Substitutions in a minibinder against a DUF1499 domain-containing protein

The target, a DUF1499 domain-containing protein from a marine sediment metagenome (possibly one domain of it): MKYNTTLKEAKLKILDIIKSLKRTIIINETENYIHAEVRTRTFKFVDDVEFYFDDTEKIIHFRSAARVGWSDMGVNRKRMKNIRKLYLM

The starting design, an 81-residue helical minibinder: QSAREMLVEALEKHSPKNASRMREILSKLRSDESIFRAVQLAYERAERLLAEEDIPDNDEIFDEIFLGFLEQAAAEEARRQ

Predicted complex (target, then binder):
């Protein structure tokens, strides 16, 4: 995801999105990094959601992955798509 | 650990009744891959139904819808075995 604002503004926007998500808690944040945990529906597995802010290139790199070594059944891909949609609004 | 064991154990922590129901549903399937396909399809259908039908977003309601779709998806997968 590209941004055209300051790092601080882009990061605050991502934090606001994360805080709006169900079953999600912020674990750690730094100047250019956010880590949140999401509990899945039904099975309550923990997925990690991470954001890296490259302020030189103005790019937010993000990933969403299950901790258990099995298929996330498309949940992480859908989560990434939804976060991207909310960010671009 | 097999997909069946992992999923049933995770659900058992929160709902022994639903875990027992899921164990019976998944007993028809022979492979981890067929189990993952059935679970993925059930999730997709359950999420779609919640979004399209304005159903209250409640964990117990979702789980009941999910298990109903899982039974259907598992039956479909079992016919391909």
């Amino acid at each position: 995801m590209k941004y055209n604002t300051t790092l601080k503004e882009a990061k605050l926007k991502i934090l606001d999105i994360i805080k709006s998500l169900k079953r999600t808690i912020i674990i750690n944040e730094t100047e250019n990094y956010i880590h949140a945990e999401v509990r899945t529906r039904t099975f309550k597995f923990v997925d990690d959601v991470e954001f890296y802010f490259d302020d030189t290139e103005k790019i937010i790199h993000f990933r969403s992955a299950a901790r258990v070594g099995w298929s996330d059944m498309g949940v992480n891909r859908k989560r990434m798509k939804n976060i991207r949609k909310l960010y671009l609004m | 650990q097999s997909a069946r064991e992992m999923l049933v154990e995770a659900l058992e922590k929160h709902s022994p009744k639903n875990a027992s129901r899921m164990r019976e549903i998944l007993s028809k399937l022979r492979s981890d891959e067929s189990i993952f396909r059935a679970v993925q399809l059930a999730y997709e259908r359950a999420e779609r139904l919640l979004a399209e039908e304005d159903i209250p977003d409640n964990d117990e309601i979702f789980d009941e819808i999910f298990l109903g779709f899982l039974e259907q998806a598992a039956a479909e997968e079992a016919r391909r075995q």

The site centered on two neighboring stretches of the target. One ran from the loop residues R41, T42 and F43 into a strand carrying K44 and F45, and the other included V68, W70 and M73. Together they offered aromatic and greasy surface bordered by positive charge. All structures and binding effects here are computed predictions, not experimental findings.

The first candidate carried A3P, near the start of helix 1, where alanine had no steady contact with the target. Predicted binding was essentially unchanged, and the starting design stayed. Proline made no steady contact either, and the binder's M6 and L11 lost some packing. Proline is often tolerated in a helix's first turn, which may explain the indifference.

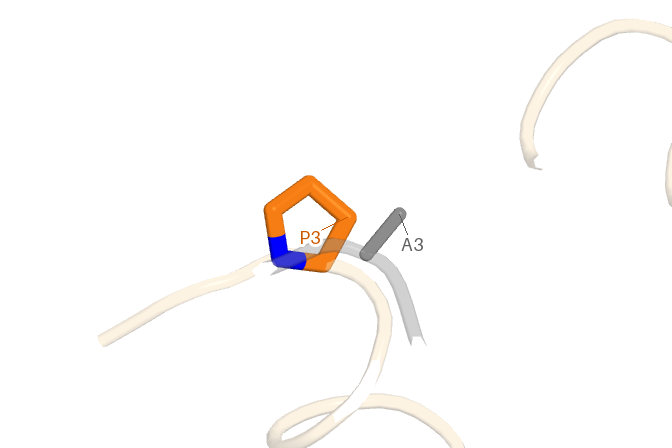
A3P, with no target residue near enough to draw; close-ups show old side chains in gray, new ones in orange and target residues in blue. Each close-up shows one of several predicted models, with close polar atoms joined by dashes; the description keeps to bonds found in a majority of the models.

Q40A shortened a helix 3 glutamine that rested against the target's M73. Computed binding held level, and the substitution was not kept. Alanine gave up the contact, suggesting that it contributed little.

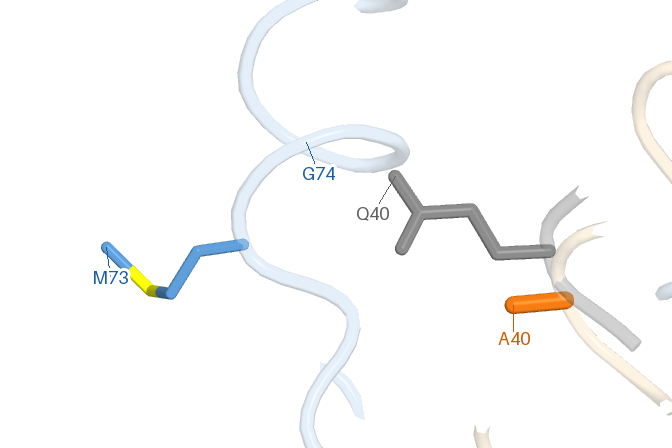
Q40A beside the target's M73 and G74.

Next came L11V, at a helix 1 leucine touching the target's T42 and F43. The result was a large predicted loss. The binder could no longer be placed reliably, so there were no new contacts to read. Valine is shorter and less suited to helices, and either property could have unsettled this patch.

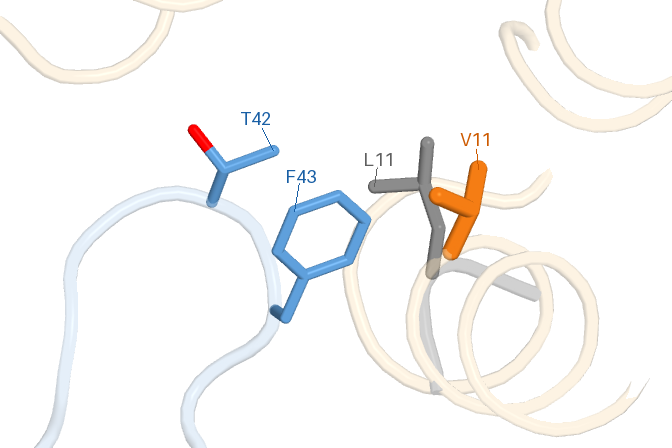
L11V overlaid on the earlier pose, with the target's T42 and F43.

F62Y added a hydroxyl to the helix 4 ring lying against the target's R41. It made no appreciable difference to predicted binding and was set aside. Tyrosine kept the contact, while the arginine traded its salt bridge with the binder's E47 for one with D59. Either ring apparently gave it a suitable flat surface.

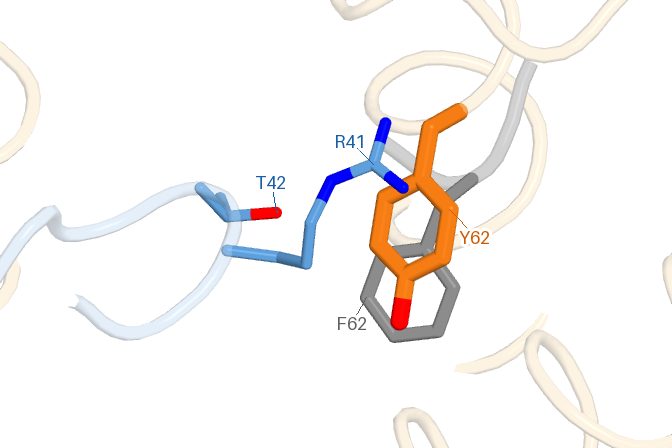
F62Y with the target's R41 and T42.

The next candidate combined M6I and L50D. In helix 1, M6 touched the target's F45, V68 and W70; in helix 3, L50 only grazed the target's R41. Computed binding went down sharply, leaving no dependable model of the complex. Branched isoleucine may fit poorly where flexible methionine did, and aspartate is a weak helix former, but the two effects could not be separated.

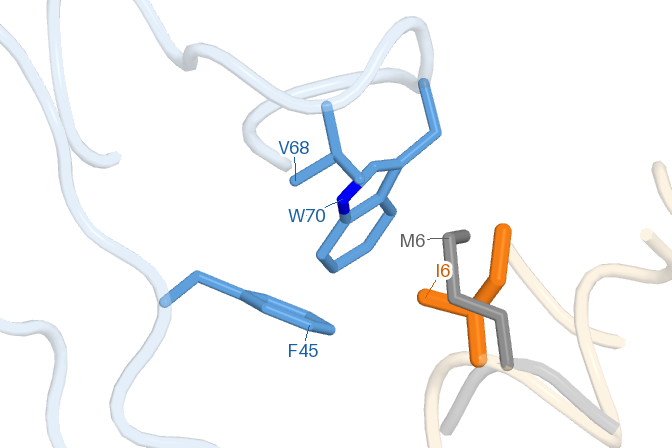
M6I overlaid on the earlier pose, with the target's F45, V68 and W70.

E47Y and F62D together changed two partners of the target's R41: the helix 3 glutamate that formed a salt bridge with it and the phenylalanine alongside it. The pair was predicted to diminish binding greatly. No trustworthy placement emerged. Losing both a charge partner and a ring may have left the arginine unsupported, though either substitution could have been responsible.

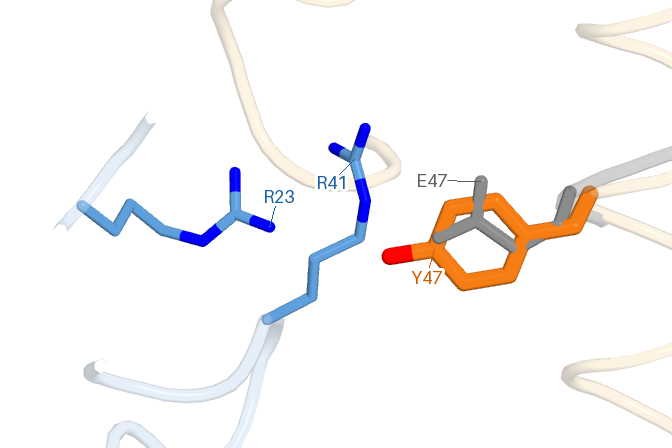
E47Y overlaid on the earlier pose, with the target's R23 and R41.

L7K replaced a helix 1 leucine nestled among the target's F43, F45 and W70. A steep predicted loss followed, and the binder's position became uncertain. Burying a charge among those rings would probably be costly.

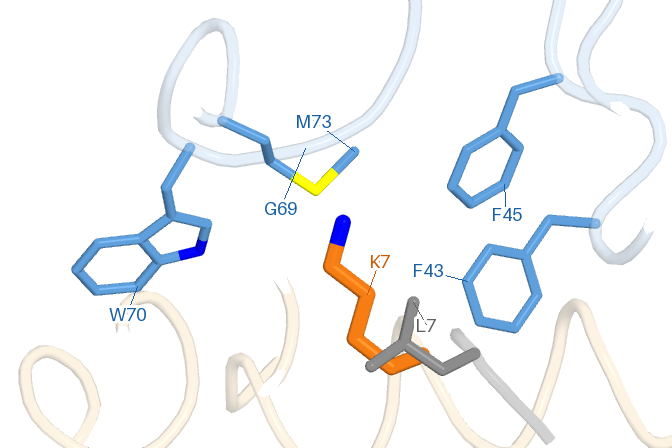
L7K with the target's F43, F45, W70 and M73.

Q40T and Y43F were tried together in helix 3. Q40 touched the target's M73, while Y43 lay against the target's R41 and F43 and hydrogen-bonded to the R41 backbone. Computed binding stayed about the same, so the starting design remained. Threonine made no steady contact, and the new phenylalanine lost the hydrogen bond but touched the target's R41, T42 and F43. The hydroxyl seemed dispensable, at least in this pairing.

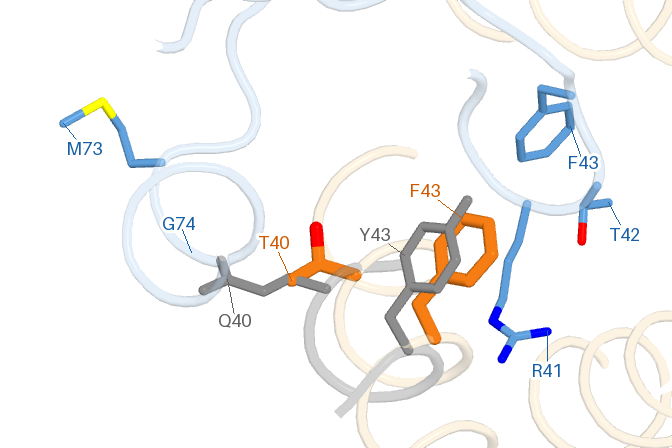
Y43F and Q40T with the target's R41, T42, F43 and M73.

L50E put a glutamate in place of the leucine that brushed the target's R41. It was predicted to boost binding, and this became the best design so far. E50 formed a salt bridge with R41, the binder's E47 switched to the target's K78, and the binder's D57 gained a bridge to the target's R23. An extra acid plausibly let the binder engage more of this positive rim.

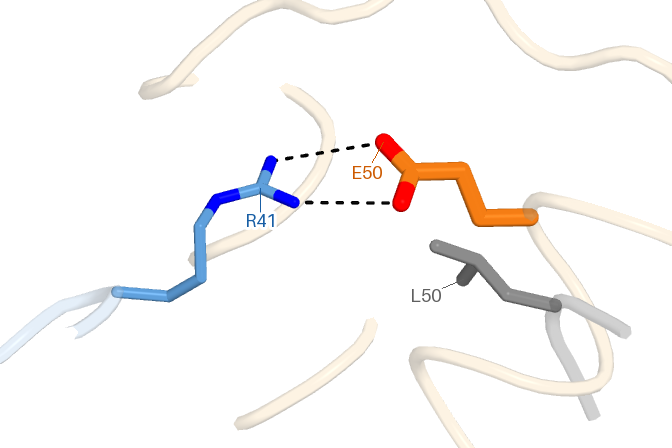
L50E with the target's R41.

On that background, Q40I again replaced the glutamine beside the target's M73. Computed binding went down. Isoleucine made no steady contact, and the binder's V39 shifted from the target's M73 to its F43. Since alanine and threonine had also lost the glutamine's contact without a penalty, the bulkier side chain may instead have disturbed its neighbors.

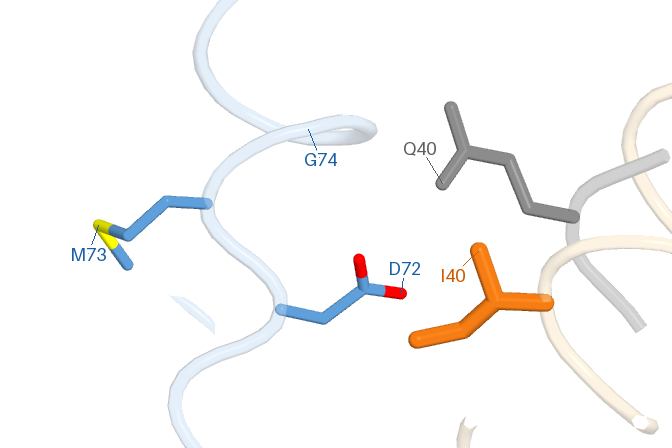
Q40I with the target's D72, M73 and G74.

M22Y and D63F came as a pair. M22 in helix 2 touched the target's F43, and D63 in helix 4 hydrogen-bonded to the target's T42. Predicted binding fell heavily, with no reliable arrangement of the two chains. Crowding around the target loop or loss of the hydrogen bond could account for it, but neither substitution was tested alone.

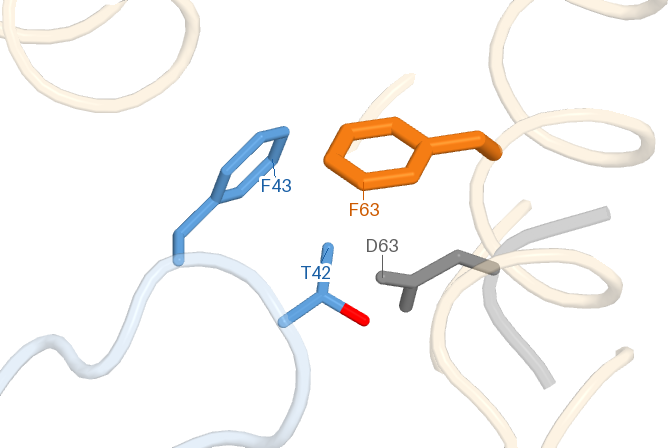
D63F with the target's T42 and F43.

M6Y placed a ring where methionine met the target's F45, V68 and W70. This gave a predicted loss. Tyrosine touched the same three residues, so its own contacts did not explain the result; a rigid ring may simply have fitted less comfortably.

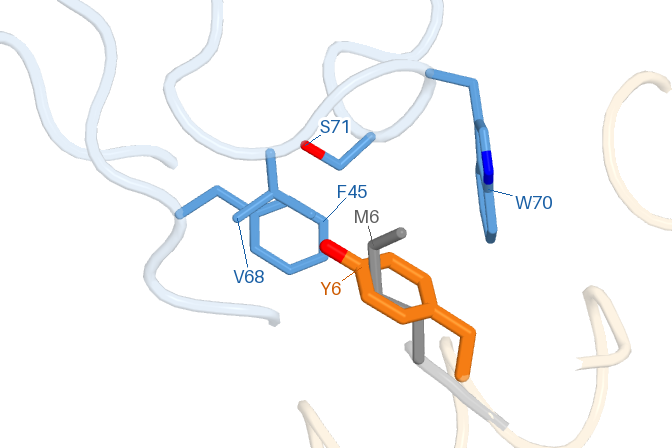
M6Y with the target's F45, V68, W70 and S71.

Another candidate joined L7V with H14D in helix 1. L7 sat among the target's F43, F45 and W70, while H14 touched the target's K44 and hydrogen-bonded to its T42 backbone. Together they were predicted to diminish binding. Valine no longer reached F45, and aspartate lost the hydrogen bond and hardly met K44 despite its opposite charge. Shorter reach at either position could have been the cause.

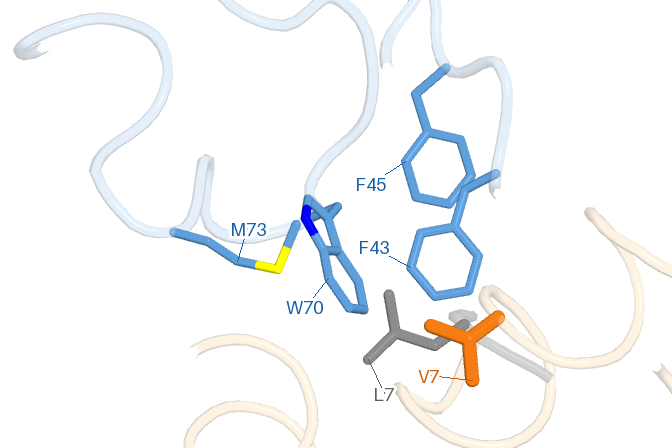
L7V with the target's F43, F45, W70 and M73.

L7Q offered the same three target rings a neutral, polar side chain in place of leucine. Computed binding dropped drastically, and the complex could not be modelled with confidence. Taken with lysine, this suggested that the pocket needed substantial nonpolar surface.

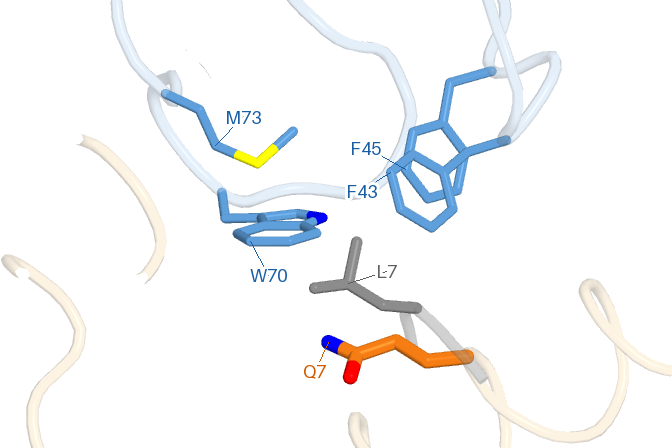
L7Q overlaid on the earlier pose, with the target's F43, F45, W70 and M73.

F62V exchanged the ring against the target's R41 for a small branched side chain. The predicted loss was severe, and no credible placement remained. Given that tyrosine was tolerated, a large ring likely mattered here, for supporting the arginine or the binder's own fold.

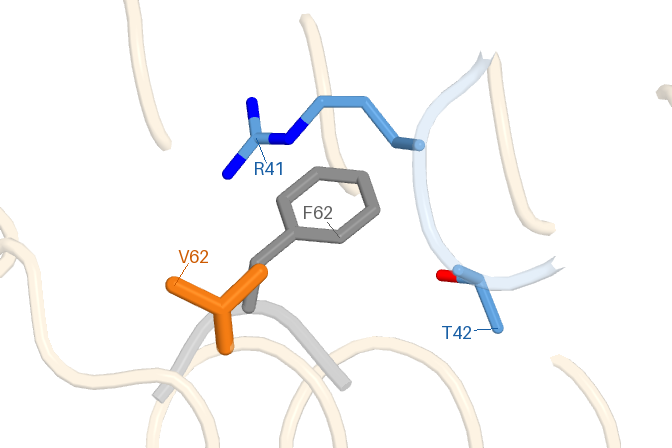
F62V overlaid on the earlier pose, with the target's R41 and T42.

A3P returned alongside L7Y, replacing the alanine that lacked steady contacts and the leucine among the target's F43, F45 and W70. Computed binding went up, and both substitutions joined L50E in the best design so far. Y7 lay against F43 and F45 and hydrogen-bonded to the W70 backbone, while the binder's P3 and D32 now touched W70. Tyrosine plausibly preserved nonpolar packing while adding a polar anchor. A3P had been neutral earlier, but L7Y was never tried alone, so the credit belongs to the pair.

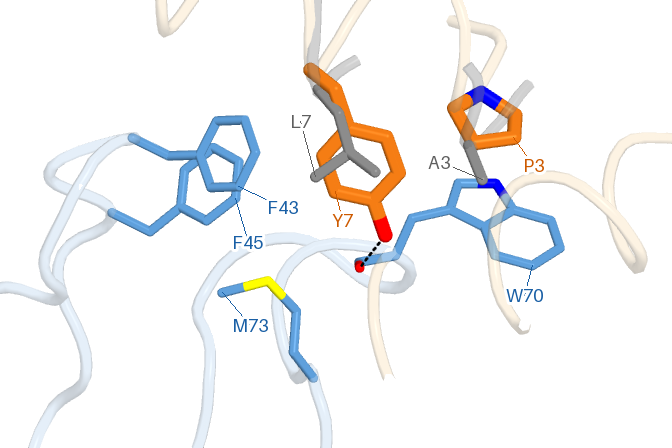
L7Y and A3P with the target's F43, F45, W70 and M73.

F36Y added a hydroxyl to the helix 3 phenylalanine resting on the target's W70. It brought a predicted gain and was kept. Y36 still touched W70, and now also contacted the target's D72 and hydrogen-bonded to its backbone. The likely benefit was a new polar link with no sacrifice of ring packing.

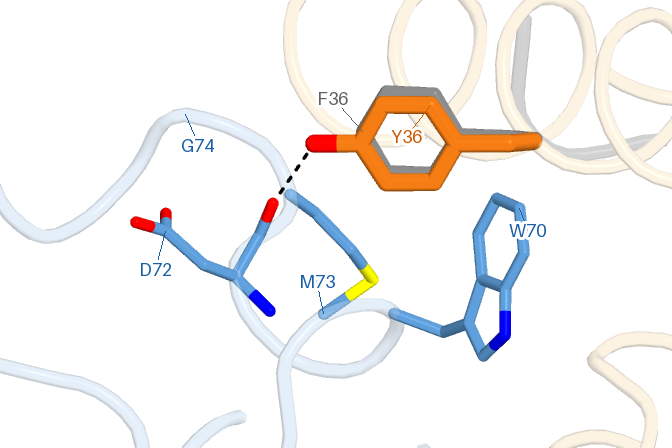
F36Y with the target's W70, D72, M73 and G74.

The best design overall carried A3P, L7Y, F36Y and L50E, with a confidently modelled interface and a large predicted gain over the start. Its sequence: QSPREMYVEALEKHSPKNASRMREILSKLRSDESIYRAVQLAYERAERLEAEEDIPDNDEIFDEIFLGFLEQAAAEEARRQ

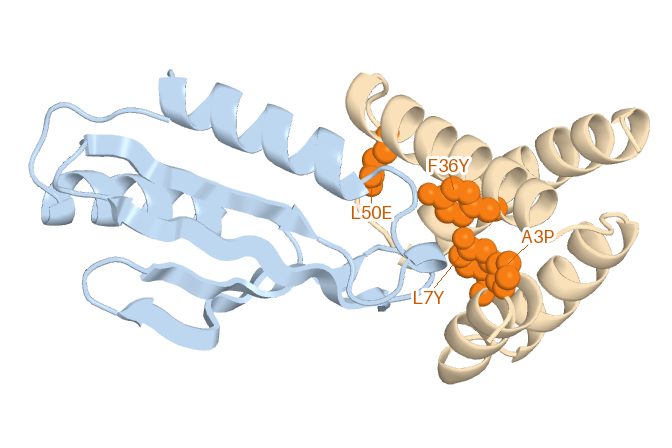
The final complex, with the target pale blue, the binder pale orange and the substituted side chains as orange spheres.

The predictions favor a binder that covers the target's F43, F45 and W70 with well-fitted nonpolar side chains: methionine at 6, leucine at 11, and tyrosines at 7 (tested with P3) and 36 that also reach the target's backbone. Around the target's R41, they favor an aromatic ring at binder position 62 and glutamate at 50, with other acids along the positive rim. Binder H14, M22 and D63 seem worth retaining, although each was changed only in a pair. Position 40 needed no particular contact, but isoleucine there was disfavored. The predictions also argue against lysine or glutamine at 7, valine at 11 or 62, and tyrosine at 6.